The target was the Tctex-type dynein light chain of Dictyostelium discoideum, a small subunit of the dynein motor complex. The site addressed by the binder, a 125-residue nanobody, comprised a β-strand, part of a helix and nearby loops.

Target sequence: MSTEIDQPFVVEEILTIIKEAVEISLQNTVYQHKQVPQWTQSIIDHSLKKISELNNKSYKYIVNCLIFQKTGAGFHTASSCLWDSANDGSCSYRWENKSMHCIISVFGCKI

Starting nanobody sequence: EVQLLESGGGEVQPGGSLRLSCAASGFTVSDGYMSWYRQAPGKQREWVSTIYSSGGTLYAESVKGRFTISRDNAKNTLYLQMSSLRAEDTAVYYCAKSNYEMWYNGNKLADADYWGQGTLVTVKP

Modelled complex:
């Protein structure tokens, strides 16, 4: 009953997925510049794999992941979408520990 | 043990002002994300404002320009200064601590690691 081809954007499942992806890669870590590309790729790959398992063929997804060191420097990011607000959606998970920030965003567009 | 204790709620006339406090223990208020949420009768808990570890602030559109979040690191206390209060601001207000946040379509979801017990704000009609 929960697996239909034309389901709406499944925000709760996607949030669970990206939260898990970040925690698996970054929990108990300290910022290491050489590791950031690997962590970023692992988070994105985990997220896309799990999102594909939702079996929602009506959607295309974009996953964006940012990891940056806590240095006291300011950082701001924003997004805005020109799309169908009834069917399209986005969610994000912002996480931090003592040494770094991580922001992962998922955009889903119904096709 | 993380503990959050809200105070400062009460009854106020429309257009009035109120300052909420949240005394924190078991952590430093500048560590992680400190937030205010509110829950009106029969409604879901909604995000009001966040102050980040950097000191940066963010507000829900419904309170922008009327509410100010701040903290006092020496007292380990989070504040919410509310002004120009309206009937729709009537709710139980909760202080929350988290090291993460979740967003859906530009709205921050009501999810956090630790919650206070809440303080009631009533704006009389």
């Amino acid at each position: 009953m929960s697996t239909e081809i034309d389901q709406p954007f499944v925000v709760e499942e996607i949030l669970t997925i990206i939260k898990e992806a970040v925690e698996i890669s970054l929990q108990n870590t300290v910022y290491q510049h050489k590791q950031v590309p690997q962590w970023t790729q692992s988070i994105i790959d985990h997220s896309l794999k799990k999102i594909s398992e939702l079996n929602n063929k009506s959607y295309k997804y974009i996953v964006n992941c940012l990891i940056f060191q806590k240095t006291g420097a300011g950082f701001h990011t924003a997004s805005s979408c020109l799309w169908d607000s009834a069917n399209d959606g986005s969610c994000s998970y912002r996480w931090e520990n003592k040494s770094m920030h991580c922001i992962i965003s998922v955009f889903g567009c119904k096709i | 043990e993380v503990q959050l204790l809200e105070s400062g709620g009460g009854e106020v006339q429309p257009g009035g002002s109120l300052r909420l406090s949240c005394a924190a223990s078991g952590f430093t208020v500048s560590d992680g994300y400190m937030s205010w949420y509110r829950q009106a009768p029969g409604k879901q808990r909604e995000w009001v404002s966040t102050i980040y570890s950097s000191g940066g602030t963010l507000y829900a559109e419904s309170v922008k320009g009327r509410f100010t979040i701040s903290r006092d690191n020496a007292k380990n206390t989070l504040y919410l200064q509310m002004s120009s209060l309206r009937a729709e601001d009537t709710a139980v207000y909760y202080c929350a601590k988290s090291n993460y946040e979740m967003w859906y379509n530009g709205n921050k979801l009501a999810d956090a690691d630790y919650w206070g017990q809440g303080t009631l704000v009533t704006v009389k009609p």

All structures were computed models, and all binding outcomes were predicted from them rather than measured. Numbering is sequential along each chain, not by an antibody scheme. Each step mutated the reference, meaning the best design up to that point, and was compared with it.

In the starting model, the binder's CDR3 loop ran along the target strand, with N99, E101, W103 and N105 forming backbone hydrogen bonds to target E96, R94, S92 and S90, respectively.

## Step 1

Introducing S53H, N99Y, E101W and M102L was predicted to lower binding sharply. In the reference, binder S53 and N99 hydrogen-bonded to target E96, binder E101 formed a salt bridge with target R94, and binder M102 lay against target L15, K19 and Y93. The variant could not be placed reliably. The new rings may have crowded the strand, but no single mutation could be blamed, and the starting design remained the reference.

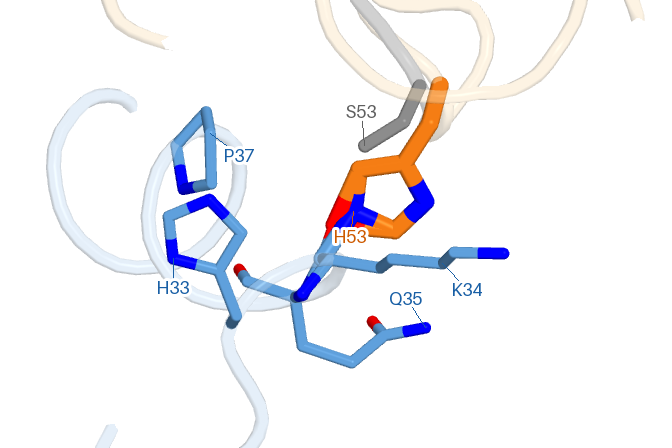
S53H near target H33, K34, Q35 and P37, with the old binder laid onto the new pose (old side chain gray, new side chain orange, target residues blue). Dashes in these pictures mark polar contacts in a single prediction; some don't hold up in repeat predictions, and the text doesn't count them.

## Step 2

Taken together, G56S, L58E, M102L and W103Y appeared to favor predicted binding strongly. In CDR3, L102 kept methionine's contacts with target L15 and Y93, while binder Y100 now touched and hydrogen-bonded to target K19. Binder Y103 preserved the backbone bond to target S92 and also packed against it. Binder G32 lost its bond to target E96, and binder E101 its packing with target R94.

CDR2 positions 56 and 58 made no lasting target contact before or after, so the CDR3 mutations were the likelier, though unproven, cause. All four were carried forward.

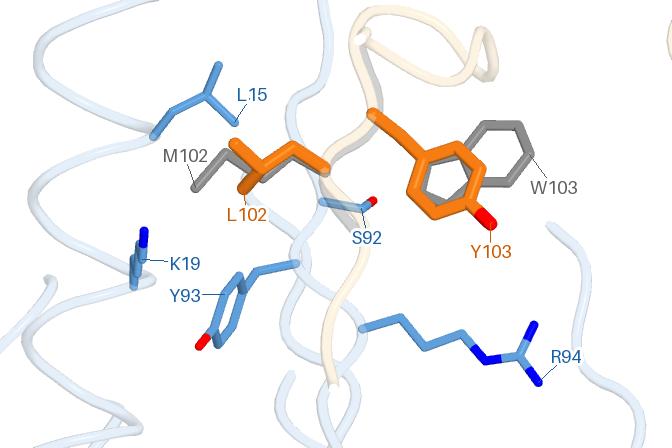
W103Y and M102L with target L15, K19, S92, Y93 and R94.

## Step 3

When Y100I and Y104T were introduced, the modelled complex was much weaker. Binder Y100 had rested against target K19, Y93 and W95, and binder Y104 against target Q7, P8 and V11. No dependable pose emerged for the variant, which was dropped. The shorter side chains probably could not cover the surfaces that the two rings had covered.

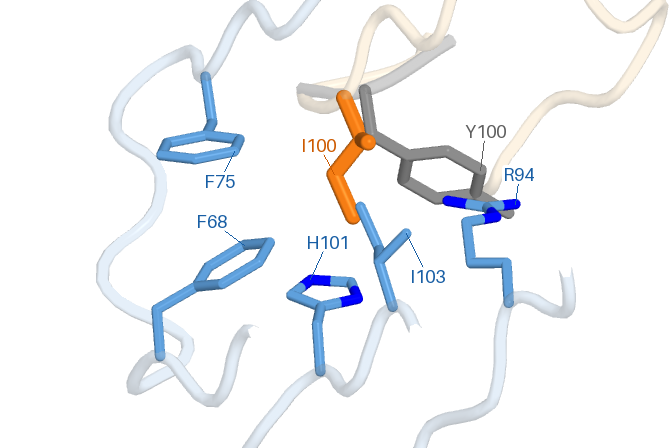
Y100I with target F68, F75, R94, H101 and I103, the old binder superimposed on the new pose.

## Step 4

The binder received Y52Q and Y104M, and the predicted outcome was a decline in binding. Binder Y52 had packed against target R94, whereas Q52 touched target F75 and bonded to its backbone. Binder M104 kept target V11 but exchanged Q7 and P8 for E12. Target R94 gained contacts with binder E58 and Y103, yet binder S53, N99 and Y100 lost hydrogen bonds. Those losses may have outweighed the gains, and neither mutation was kept.

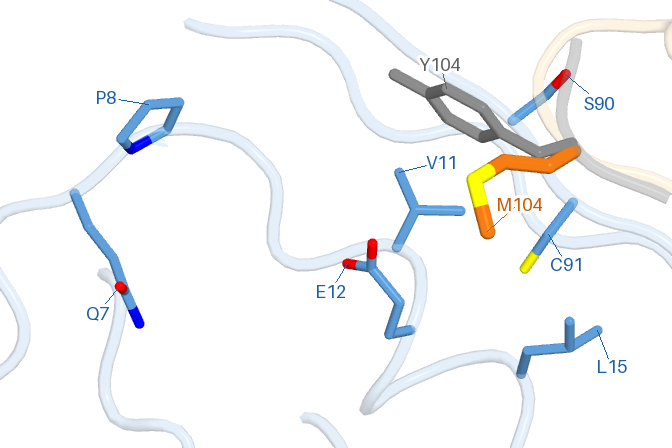
Y104M with target Q7, P8, V11, E12 and L15.

## Step 5

Relative to the reference, L102V made the nanobody a better predicted binder. Valine touched the same target residues as leucine, L15 and Y93. Nearby, target K19 traded its hydrogen bond with binder Y100 for a salt bridge with binder D111. The compact, β-branched valine may have suited the extended backbone and let the loop settle into this charge pairing. The variant became the reference.

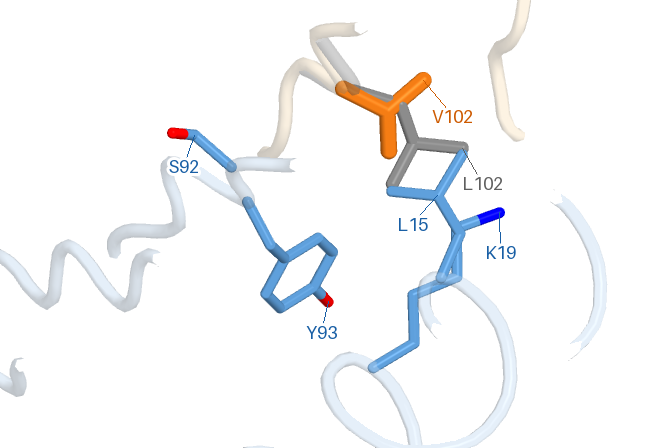
L102V with target L15, K19, S92 and Y93.

## Step 6

The N107R variant showed essentially unchanged binding in the prediction. Neither side chain at this CDR3 position engaged the target consistently, which probably explained the tolerance, although binder Y100 no longer packed against target K19. The mutation was not retained.

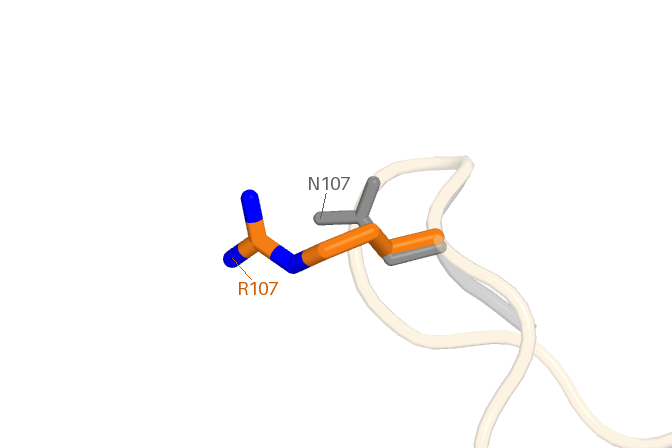
N107R, with no target residue near enough to draw.

## Step 7

Introducing S53R and L109E was predicted to lower binding greatly. Binder S53 had hydrogen-bonded to target K70 and E96. Arginine formed a salt bridge with E96 and reached target N97, but brought its positive charge close to K70. Target R94 also lost its hydrogen bond with binder Y33 and its packing with binder Y52. Binder L109 had only grazed target L15, and E109 held no contact. Repulsion and crowding around position 53 were plausible causes, though the mutations were not separated. Both were discarded.

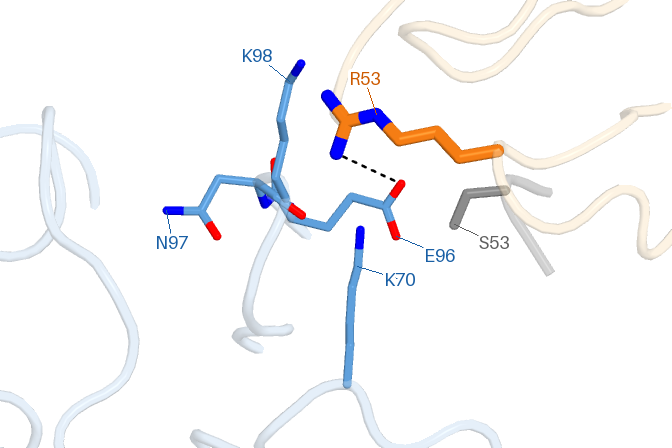
S53R with target K70, E96, N97 and K98.

## Step 8

As a group, D31Y, Y103T, N105S and D111R appeared to disfavor predicted binding strongly. The binder adopted a different pose, in which the backbone partner of position 103 moved from target S92 to S90, and that of position 105 from target S90 to S85. Binder D31 and D111 had formed salt bridges with target K98 and K19. Y31 instead lay among target F68, R94, H101 and I103, and R111 paired with target E12. The new contacts apparently did not compensate for the shifted strand pairing, and the reference stood.

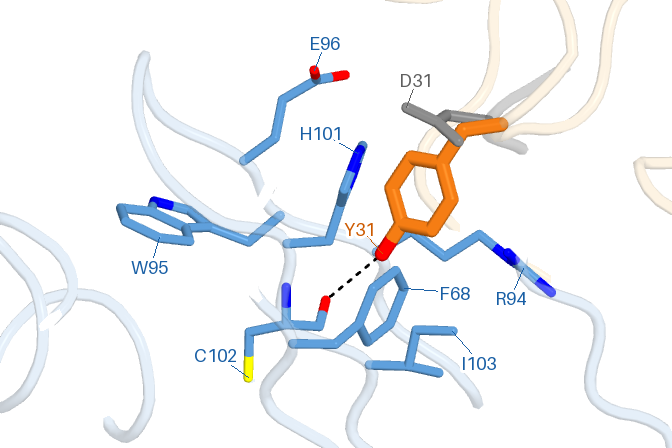
D31Y with target F68, R94, H101, C102 and I103, the old binder overlaid on the new pose.

## Step 9

When K108P was introduced, the modelled complex was far weaker. Neither lysine nor proline at this CDR3 position had a stable target contact. Elsewhere, binder S53 lost its hydrogen bond to target K70, and binder Y100 its packing with target K19. Proline restricts the backbone and may have acted indirectly in this sequence, but the contacts did not explain so large a decline. The variant was set aside.

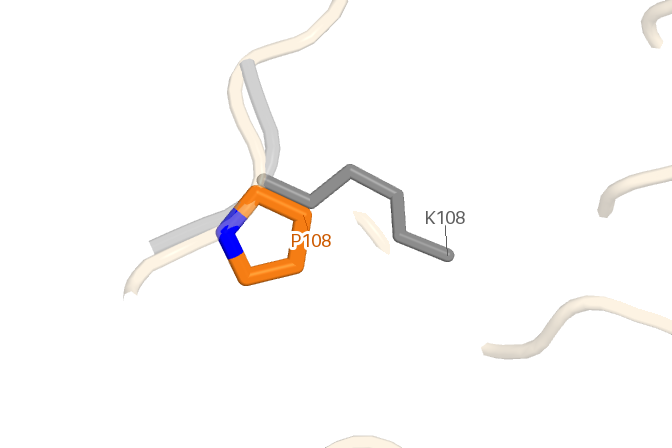
K108P, with no target residue within drawing range.

## Step 10

The mutation Y33R was made in CDR1, and the predicted outcome was no appreciable change. Tyrosine had hydrogen-bonded to target R94 and packed against R94 and E96, whereas arginine formed a salt bridge with E96. Binder Y103 gained packing with R94, while binder D31, Y52 and S53 lost contacts with target K98, R94 and K70, respectively. Gains and losses may have balanced, and Y33 stayed.

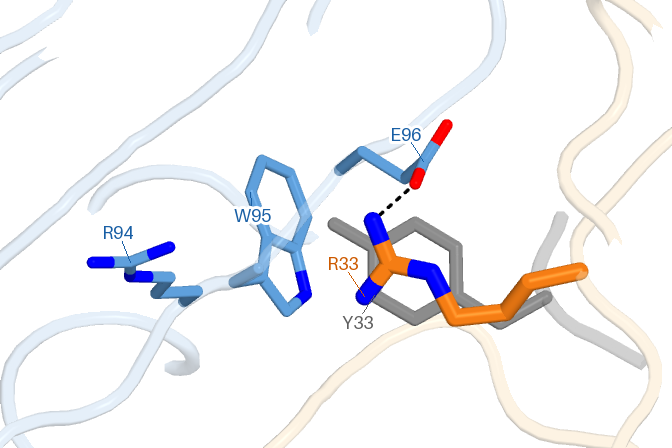
Y33R with target R94, W95 and E96.

## Step 11

Relative to the reference, S54D and K108P made the nanobody a better predicted binder. Neither position held a target contact before or after. Binder V102 gained packing with target K19, and binder Y103 with target R94, while the links from binder D31 and S53 to target K98 and K70 disappeared.

K108P alone had fared far worse on the same reference, so S54D made the difference when proline was present. The contacts did not reveal how, and S54D was not tested alone. Both mutations were carried forward.

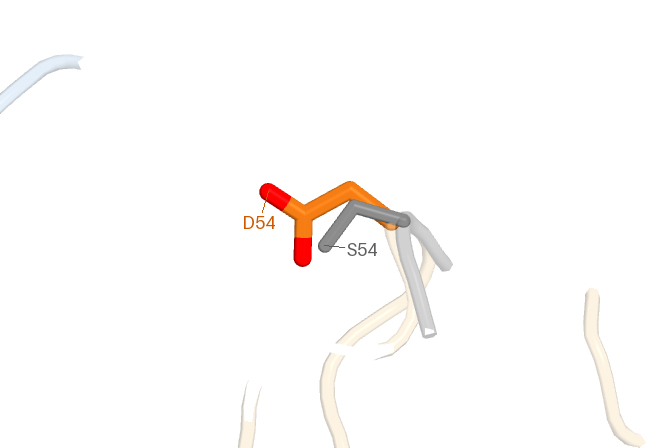
S54D, with no target residue close enough to show.

## Step 12

The Y33R variant of the new reference showed much poorer predicted binding. Tyrosine's contacts with target R94 were again lost, but this time arginine only brushed target E96 and formed no salt bridge. Binder Y52, S53 and V102 lost contacts with target R94, E96 and K19, respectively, although binder Y100 regained its bond to K19. The tolerance seen in step 10 may have depended on the compensating salt bridge. Y33 was retained.

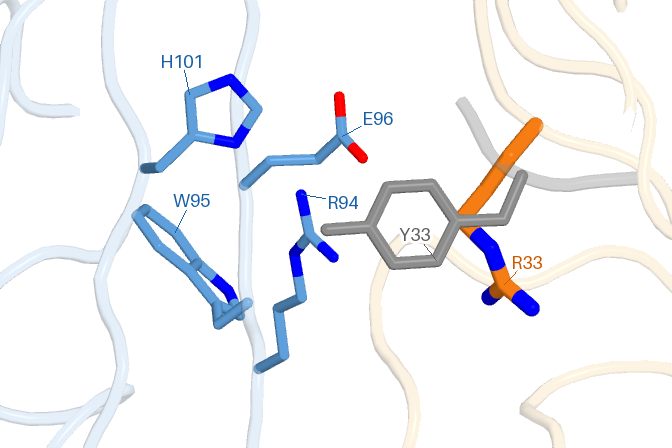
Y33R beside target R94, W95 and E96.

## Step 13

Introducing D31E and V102L was predicted to leave binding about the same. Binder position 31 exchanged a marginal contact with target K98 for one with E96. Leucine kept target L15 and Y93 but not K19, which switched from binder D111 back to Y100. This reversed the exchange of step 5 without a clear penalty, so valine's advantage may have depended on the surrounding sequence or been offset by D31E. The reference was unchanged.

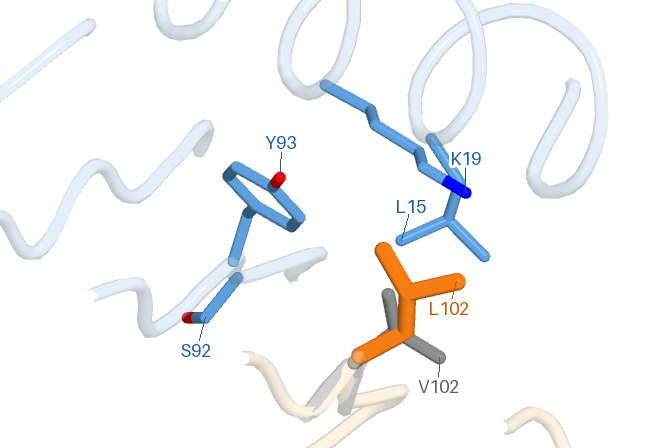
V102L with target L15, K19, S92 and Y93.

## Step 14

In combination, Y52E and V102Y appeared to disfavor predicted binding heavily. Binder Y52 had lain against target R94, and binder V102 against target L15, K19 and Y93. The variant yielded no trustworthy pose and was dropped. Tyrosine may have been too bulky where methionine, leucine and valine had fitted, and glutamate, despite its complementary charge, offered R94 no flat ring. The two effects could not be separated.

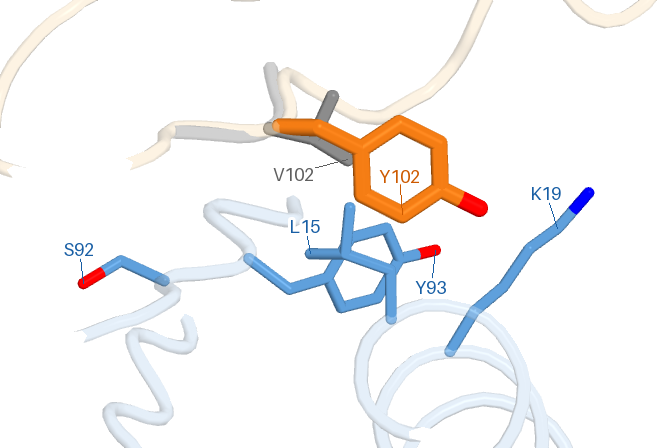
V102Y with target L15, K19, S92 and Y93.

## Final design and target preferences

The best design came from step 11 and was predicted to bind far better than the start. It carried S54D, G56S, L58E, M102V, W103Y and K108P.

Final nanobody sequence: EVQLLESGGGEVQPGGSLRLSCAASGFTVSDGYMSWYRQAPGKQREWVSTIYSDGSTEYAESVKGRFTISRDNAKNTLYLQMSSLRAEDTAVYYCAKSNYEVYYNGNPLADADYWGQGTLVTVKP

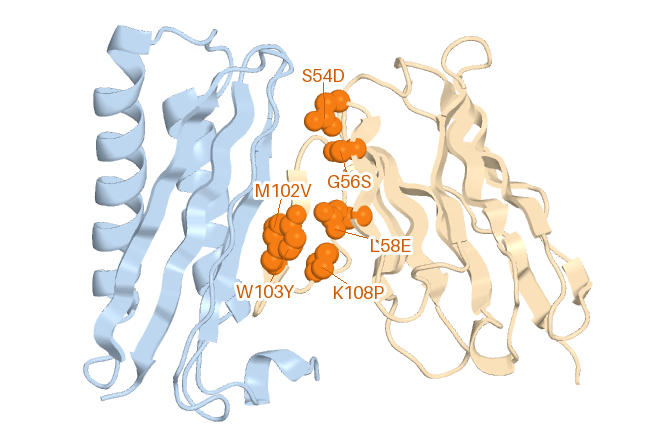
The final complex, with the target pale blue, the binder pale orange and side chains that differ from the start as orange spheres.

The predictions favored a CDR3 whose positions 99, 101, 103 and 105 paired through their backbones with the target strand from E96 to S90. Between them, they favored tyrosine at 100 against target K19, Y93 and W95, an aliphatic valine or leucine at 102 against target L15 and Y93, and tyrosine at 104 near target F9 and V11. In the best design, binder tyrosines 33, 52 and 103 surrounded target R94, the small polar S53 bonded to target E96, and the acidic D111 paired with target K19.

The predictions disfavored proline at 108 without D54, and arginine at 33 brought no gain at best. They also disfavored variants that removed the rings at 52, 100 or 104, placed large side chains at 53 or an aromatic one at 102, or shifted the strand pairing, although each of those variants carried several mutations.